# Editing an antibody against sulfurtransferase TusA

The target is sulfurtransferase TusA: MSENIHTLDARGLNCPLPILKTKKAIAALAAGDILEVTSTDPGSVKDLDSFCSQTGHEMVSSEQLENGFFFRIRKV

The starting antibody Fv, numbered sequentially along each chain: VH: QVQLVQSGAEVKKPGASVKVSCKASGYTFTSYLMHWVRQAPGQGLEWMGYIELDDGDTKYNEKFRGKATMTSDTSASTAYMELSSLRSDDTAVYYCARNSESRWALGYWGQGTTVTVSS VL: DIVMTQSPSTLSASVGDRVTITCKASQDVRKLLAWYQQKPGKAPKLLISDASTLQSGVPSRFSGSGSGTEFTLTISSLQPDDFATYFCQQSLWGSLTFGQGTKLEIK

Computed backbone of the complex, before any changes:
């Protein structure tokens, strides 16, 4: 039942790069794995939420940090 | 202010290659995509692909896979597009373009580079 | 591959006219549709993104509407500066496709 955790650093990248990197990273994961994404572009919040809604992947958490954003996405 | 300045016009013979440059200024080069678009004389616009300028990863329109090679030099804030095995139907204006804040809309364009392939 | 078909291919109109250009997509592209203006010898200029979002510095006589497979660009009162070729562009899945263009000519 152990889920593997993978990280993606998308800080400093602007729309549409964070969602492009996320899409590629999550495609390489096994079902149940977690992708942790860090970004700085505010547009990534809406983009990643929409990505999860469209693909069926689970947005486990979406957090605003002091200087960016942090997401946990489970591959479904 | 965002500016994309392309290299000058090229005249080539069939079978040769050409490398078009696109020098960017006014923004953080590696934070964006760079697209390439061609326009043959009297014709519409054709998307050729893009390069992710942070790591050099590329996506090509399949029509241009094997014909076009997109690269970059991040220290020079310059993107490149090389065309190989030129044919007369490669004659076109080639544009570099950067996305706007609307993700996939192309808000900023270079002035275009005319490549002429004649025997 | 998503095919974008514009109509009409050529449109003749007079200053002051209301003109409409249509773009049809072969698949549902949601609202991922942009409109460009191009004058001879110049790079295209982005007018509208996301089907209806007017770009900064573009006159308010330009408007866009539509979603899914059918989109329109409207110029409410045509000006001399508006005679140009117009292109739509879809961006679903990060692969861009342009329509074939609509040439707007002075009558």
């Amino acid at each position: 039942m152990s889920e593997n955790i993978h990280t993606l650093d998308a800080r400093g990248l602007n729309c549409p790069l964070p969602i492009l990197k996320t899409k590629k990273a999550i495609a390489a994961l096994a079902a149940g794995d977690i992708l942790e994404v860090t970004s700085t572009d505010p547009g990534s919040v809406k983009d990643l939420d929409s990505f999860c809604s469209q693909t069926g992947h689970e947005m486990v958490s979406s957090e605003q940090l002091e200087n960016g954003f942090f997401f946990r996405i489970r591959k479904v | 202010q965002v500016q994309l300045v392309q290299s000058g016009a090229e005249v080539k013979k069939p079978g040769a290659s050409v490398k078009v440059s696109c020098k960017a200024s006014g923004y953080t080069f590696t934070s964006y995509l760079m697209h390439w678009v061609r326009q043959a004389p009297g014709q519409g616009l054709e998307w050729m692909g893009y390069i992710e300028l942070d790591d050099g990863d590329t996506k090509y329109n399949e029509k241009f896979r094997g014909k076009a090679t997109m690269t970059s030099d991040t220290s020079a804030s310059t993107a490149y597009m090389e065309l190989s095995s030129l044919r007369s139907d490669d004659t076109a204006v080639y544009y570099c373009a950067r996305n706007s804040e609307s993700r996939w809309a192309l808000g900023y364009w270079g002035q275009g580079t005319t490549v002429t392939v004649s025997s | 591959d998503i095919v974008m078909t514009q109509s009409p291919s050529t449109l003749s109109a007079s200053v002051g006219d209301r003109v409409t250009i249509t773009c049809k997509a072969s698949q549902d592209v949601r609202k991922l549709l942009a409109w460009y203006q191009q004058k001879p010898g110049k790079a295209p200029k982005l007018l509208i993104s996301d089907a209806s979002t007017l770009q900064s510095g573009v006159p308010s006589r330009f408007s866009g509407s539509g979603s899914g497979t059918e989109f329109t660009l409207t110029i409410s009162s045509l000006q001399p500066d508006d005679f140009a070729t117009y292109f739509c562009q879809q961006s679903l899945w990060g692969s861009l496709t342009f329509g074939q263009g609509t040439k707007l000519e002075i009558k």

All structures here are predicted, and every verdict on binding is computed from them rather than measured.

## Design 1

Heavy-chain Asn99 hydrogen-bonds to the backbone of target Cys15. How does N99V affect binding?

Predicted binding is about the same, so the starting design remains the incumbent. Valine loses the hydrogen bond but rests against target Pro16, while contacts elsewhere shift from target Leu20 to Ile19 and Gln54. The gains and losses may cancel.

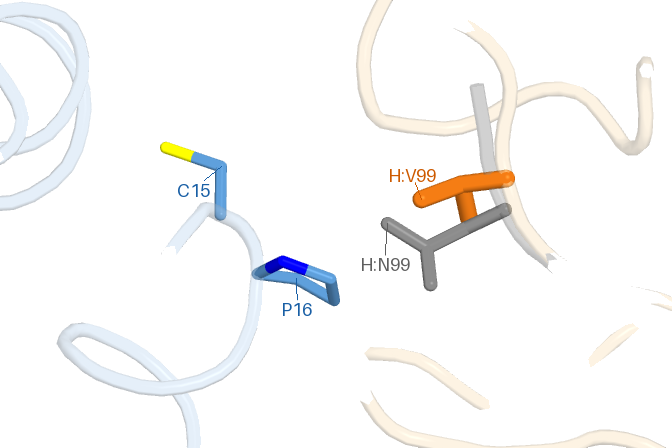
Heavy-chain N99V, with the old side chain gray, the new one orange, and target Cys15 and Pro16 blue. Here and below, any dashes link polar atoms that lie close in one sampled model; the text follows the consensus of the predictions, so the two can differ.

## Design 2

Heavy-chain Ser31 hydrogen-bonds to the target backbone at Gly12 and Asn14. Heavy-chain Asp54 touches target Leu13 and pairs with Lys21, and heavy-chain Arg103 touches target Cys15 and pairs with Asp47. Are S31G, D54T and R103K together a gain, a loss or a wash?

They are a predicted loss. Glycine still bonds to target Asn14 and lysine to Asp47, but threonine offers Lys21 only a hydrogen bond, and heavy-chain Tyr32 loses its bond to target Asn14. The missing salt bridge may matter, though no edit is tested alone.

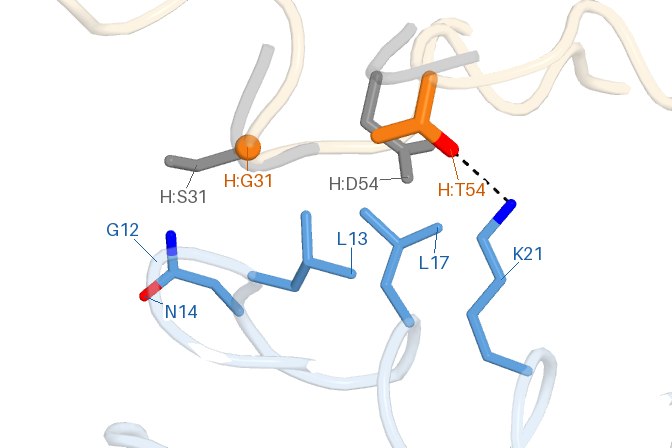
Heavy-chain S31G and D54T beside target Gly12, Leu13, Asn14 and Lys21.

## Design 3

Heavy-chain Tyr32 hydrogen-bonds to target Asn14, while heavy-chain Asp54 and Asp57 form salt bridges with target Lys21 and Lys24. Do Y32R, D54T and D57G loosen the antibody's hold?

Yes, the predicted hold is greatly reduced, and the antibody cannot be placed reliably. Removing two acids and adding a base probably suits this lysine-bearing surface poorly.

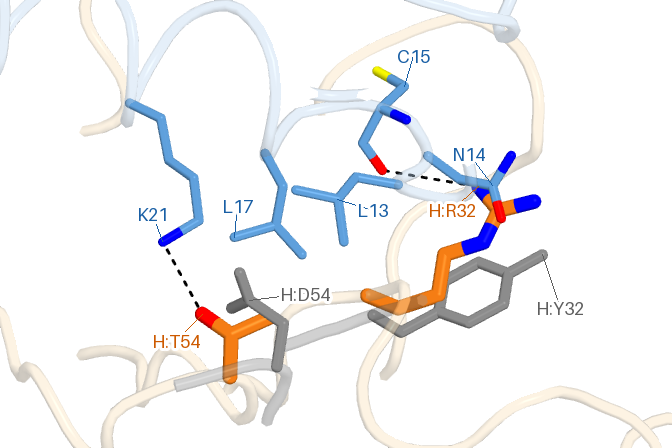
Heavy-chain Y32R and D54T with target Leu13, Asn14 and Lys21.

## Design 4

Heavy-chain Leu33 lies against target Pro16, Leu17 and Leu20, and heavy-chain Tyr50 also meets that Leu20. Light-chain Arg30 hydrogen-bonds to target Gln54. Are heavy-chain L33I and Y50Q with light-chain R30G an upgrade?

No, they are a large predicted downgrade, with no dependable binding geometry. Poorer coverage of the target's hydrophobic patch is a plausible cause, but the edits cannot be separated.

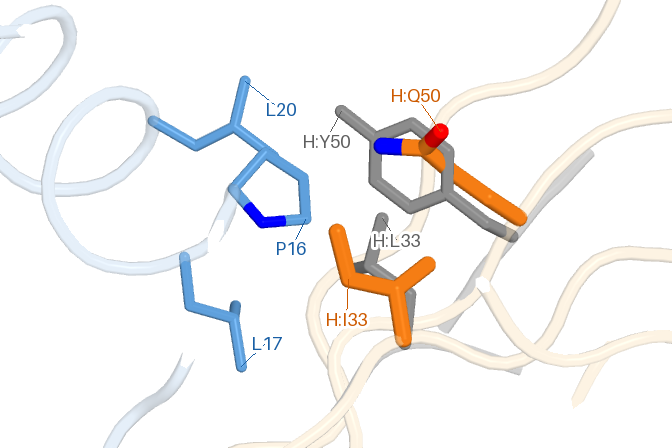
Heavy-chain L33I and Y50Q with target Pro16, Leu17 and Leu20.

## Design 5

Heavy-chain Y50E alone replaces the ring that rests on target Leu20. Is this variant predicted to bind more strongly?

No, it is expected to bind far more weakly, and its placement is uncertain. A carboxylate is costly to shield from water and probably makes a poor substitute for an aromatic ring beside leucine.

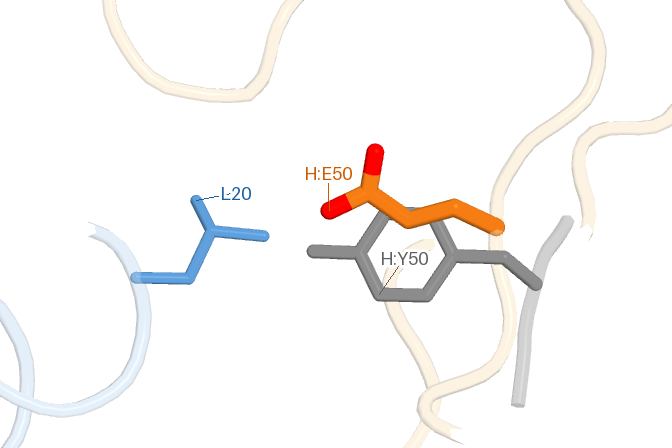
Heavy-chain Y50E with target Leu20.

## Design 6

Light-chain Arg30 leans on and hydrogen-bonds to target Gln54, whereas light-chain Leu96 has no consistent target contact. What effect do R30Q and L96A have?

Predicted binding improves, and this design becomes the incumbent. Glutamine keeps the hydrogen bond, and light-chain Trp93 now meets target Gln54. Shedding positive charge may help, or the smaller alanine may let its loop settle differently.

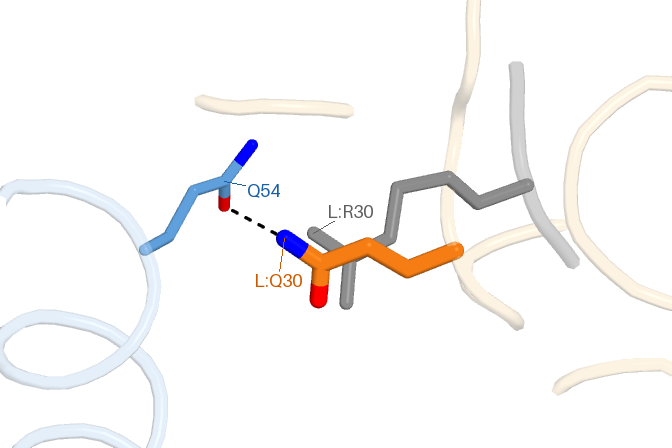
Light-chain R30Q beside target Gln54.

## Design 7

Heavy-chain Ser31, Tyr32 and Arg103 make polar contacts with target Gly12, Asn14 and Asp47, respectively. Do S31I, Y32F and R103H amount to a gain, a loss or a wash?

The computed result is a loss. Isoleucine touches target Leu13 and Asn14, phenylalanine stays against Asn14, and histidine only grazes Cys15. The old side chains' hydrogen bonds and salt bridge are gone, and new hydrogen bonds elsewhere apparently fail to compensate.

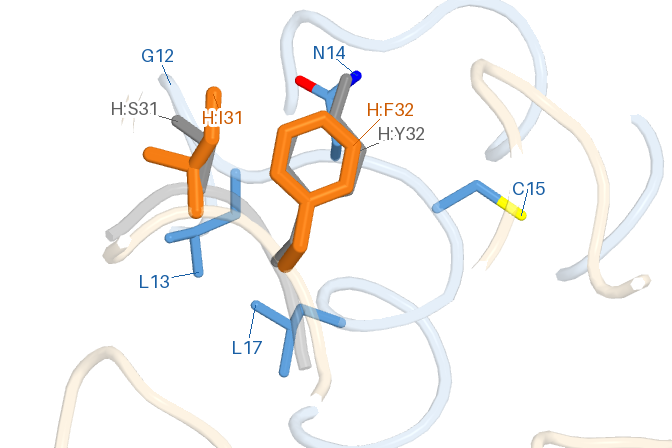
Heavy-chain S31I and Y32F beside target Gly12, Leu13 and Asn14.

## Design 8

Heavy-chain Ser31 bonds to the backbone of target Gly12, and heavy-chain Tyr50 covers target Leu20. Do S31Y and Y50H reduce the hold?

Yes, the modelled hold weakens. The new tyrosine touches target Gly12 without hydrogen-bonding to it, and histidine scarcely reaches Leu20. Either change could be responsible, though thinner coverage of the leucine would agree with design 5.

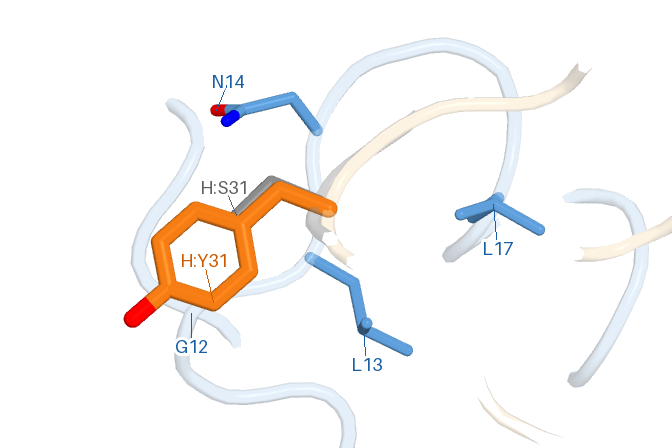
Heavy-chain S31Y beside target Gly12 and Asn14.

## Design 9

Light-chain Leu92 just brushes target Gln54. Is L92F an upgrade over the incumbent?

No, it is a predicted sideways move and is not kept. The ring makes fuller contact with target Gln54, but extra hydrophobic surface may be worth little against a polar side chain.

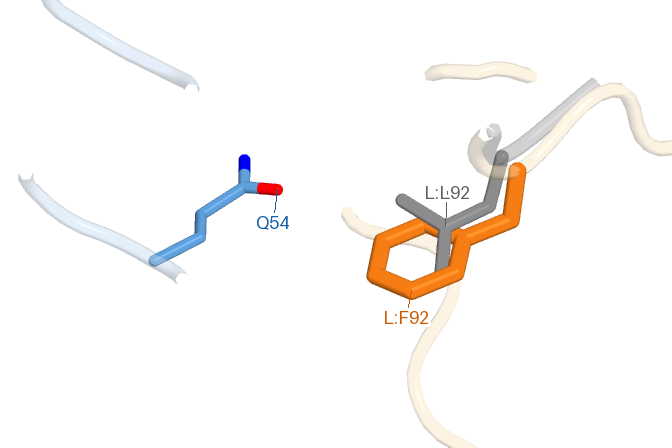
Light-chain L92F beside target Gln54.

## Design 10

Heavy-chain Ser31 bonds to target Gly12 and Asn14, and heavy-chain Asp54 meets target Leu13 and Lys21. Is a variant with S31L and D54M predicted to bind more strongly?

No, predicted binding is much weaker. Both new side chains touch target Leu13, but the two hydrogen bonds and the salt bridge to Lys21 disappear. Hydrophobic contact seems a poor exchange for them, even with heavy-chain Asn99 regaining its bond to target Cys15.

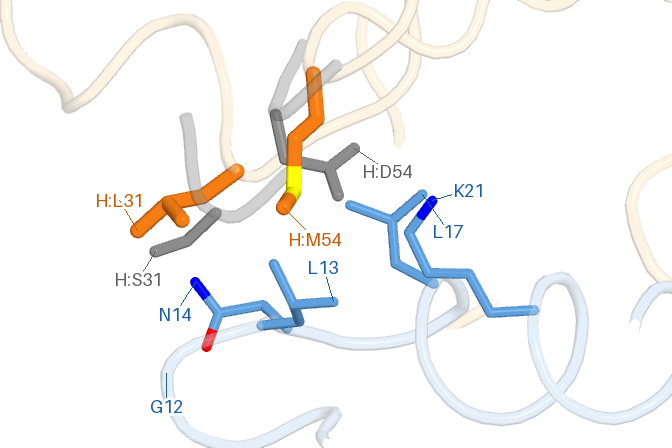
Heavy-chain S31L and D54M beside target Gly12, Leu13, Asn14 and Lys21.

## Design 11

Heavy-chain Ala105 and light-chain Lys31 and Ser91 make no lasting target contact. How do heavy-chain A105G and light-chain K31D and S91G affect binding?

The predicted effect is favorable, and all three join the incumbent. The aspartate forms a salt bridge with target Lys46, and heavy-chain Trp104 gains contact with target Cys15. Charge reversal is an appealing explanation, although the glycines may also help by making room or freeing their loops.

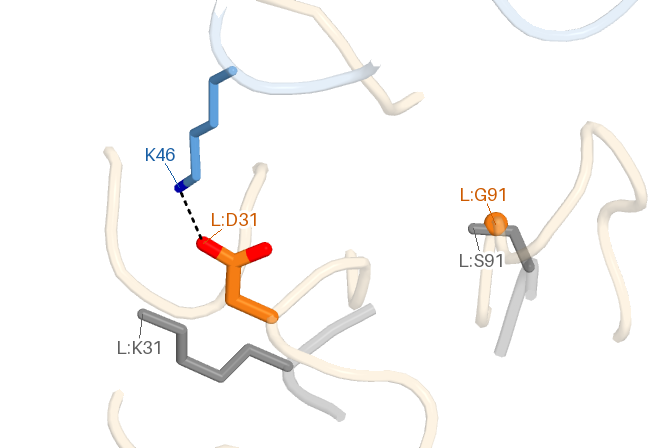
Light-chain K31D and S91G with target Lys46.

## Design 12

Heavy-chain Leu33 sits on target Pro16, Leu17 and Leu20, and heavy-chain Asp55 pairs with target Lys21. Is L33F with D55T a gain, a loss or a wash?

It is a large predicted loss, leaving no trustworthy structure to inspect. Phenylalanine may crowd the patch, and threonine cannot form a salt bridge; either or both could contribute.

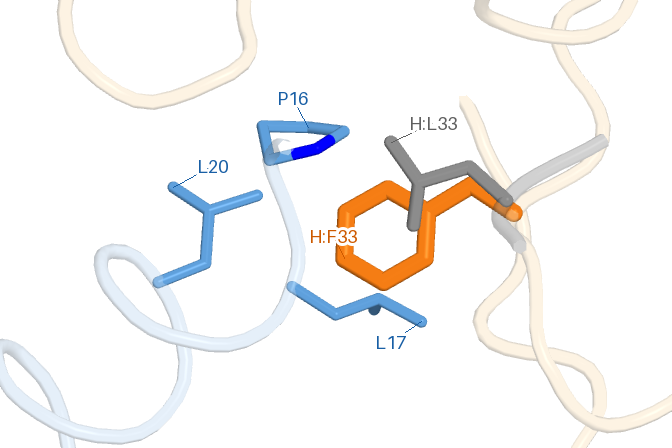
Heavy-chain L33F with target Pro16, Leu17 and Leu20.

## Design 13

Heavy-chain Trp104 contacts target Cys15, Pro16, Ile19 and Asp47, hydrogen-bonding to the last. Does W104S loosen the hold?

No, the predicted hold becomes firmer, and the edit is carried forward. Serine makes no persistent target contact, and heavy-chain Asn99 loses touch with target Pro16, while light-chain Gln30 gains a hydrogen bond to target Ser50. These contacts hardly explain the improvement. Perhaps removing bulk lets the surrounding interface fit better.

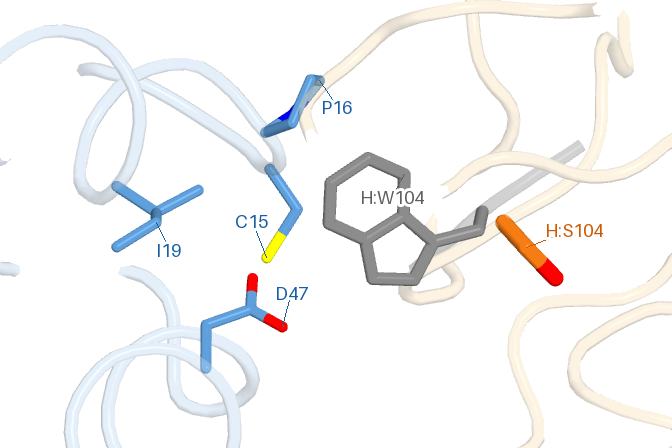
Heavy-chain W104S with target Cys15, Pro16, Ile19 and Asp47.

## Design 14

Heavy-chain Leu53 and Ser104 have no regular target partner, and light-chain Gln30 bonds to target Ser50. Are heavy-chain L53T and S104W with light-chain Q30R an upgrade?

No, they are a steep predicted downgrade. Threonine finds no partner, and tryptophan recovers its former contacts. Arginine engages target Asp47, Ser50 and Gln54 but lies near the positive Lys46. Heavy-chain Asp54 and Arg103 lose contact with target Leu13 and Gly43, respectively. Restored bulk and charge repulsion may outweigh the added contacts, consistent with designs 6 and 13.

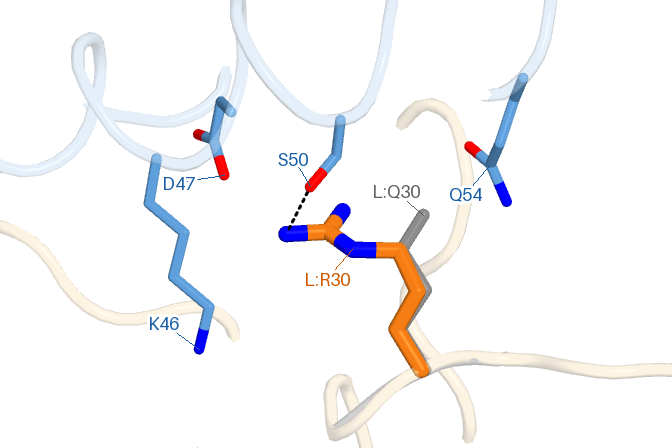
Light-chain Q30R beside target Lys46, Asp47, Ser50 and Gln54.

## Design 15

Heavy-chain Ser31 bonds to target Gly12 and Asn14, heavy-chain Glu101 has no stable target contact, and light-chain Gln30 bonds to target Ser50. Are heavy-chain S31G and E101S with light-chain Q30E predicted to strengthen binding?

No, computed binding is comparable, and the incumbent stays. Glycine gives up target Gly12 but keeps the backbone bond to Asn14 and adds another. Glutamate bonds to target Ser50 and Gln54, and the new serine finds no partner. These exchanges may roughly balance.

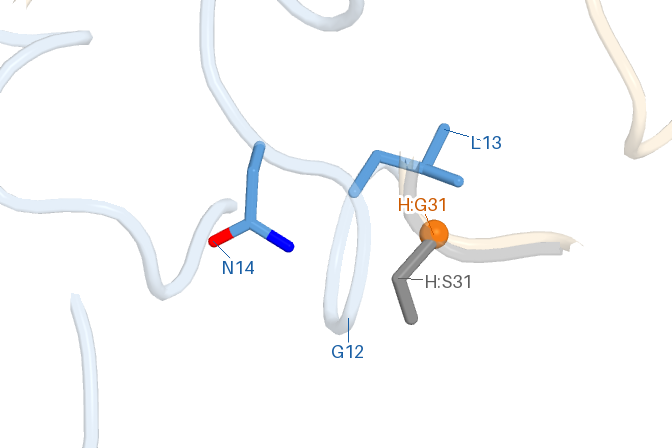
Heavy-chain S31G beside target Gly12, Leu13 and Asn14.

## What TusA wants from a binder

The best overall is design 13, which carries heavy-chain W104S and A105G and light-chain R30Q, K31D, S91G and L96A. It is predicted to bind far better than the start, with a confidently modelled interface.

Its sequence: VH: QVQLVQSGAEVKKPGASVKVSCKASGYTFTSYLMHWVRQAPGQGLEWMGYIELDDGDTKYNEKFRGKATMTSDTSASTAYMELSSLRSDDTAVYYCARNSESRSGLGYWGQGTTVTVSS VL: DIVMTQSPSTLSASVGDRVTITCKASQDVQDLLAWYQQKPGKAPKLLISDASTLQSGVPSRFSGSGSGTEFTLTISSLQPDDFATYFCQQGLWGSATFGQGTKLEIK

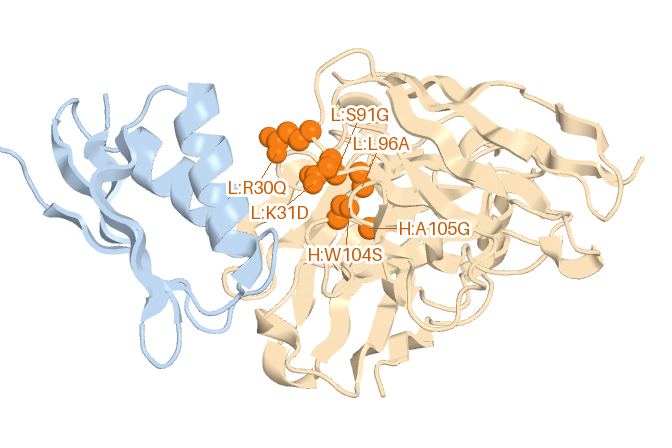
The final complex, with the target pale blue, the antibody pale orange and side chains that differ from the start as orange spheres.

The predictions favor acids facing the target's lysines: heavy-chain Glu52, Asp54, Asp55 and Asp57 around target Lys21 and Lys24, and light-chain Asp31 at target Lys46. They also favor keeping heavy-chain Leu33 and Tyr50 over the hydrophobic patch of target Pro16, Leu17 and Leu20, and the positive heavy-chain Arg103 at target Asp47.

The target's Gly12 to Asn14 loop appears to suit a small residue at heavy-chain position 31, with heavy-chain Tyr32 alongside. Light-chain position 30 suits a neutral or acidic hydrogen-bonding side chain near target Ser50, while light-chain Trp93 supplies an aromatic surface for target Ile19, Lys23 and Phe51. At heavy-chain position 104, small serine is favored over tryptophan despite touching less.

The predictions discourage stripping away the interface acids, putting bulk at heavy-chain position 31 or an acid at heavy-chain position 50, and keeping positive charges at light-chain positions 30 and 31. Most of these preferences are inferred from combined edits; those at heavy-chain positions 50 and 104 have the support of edits made alone.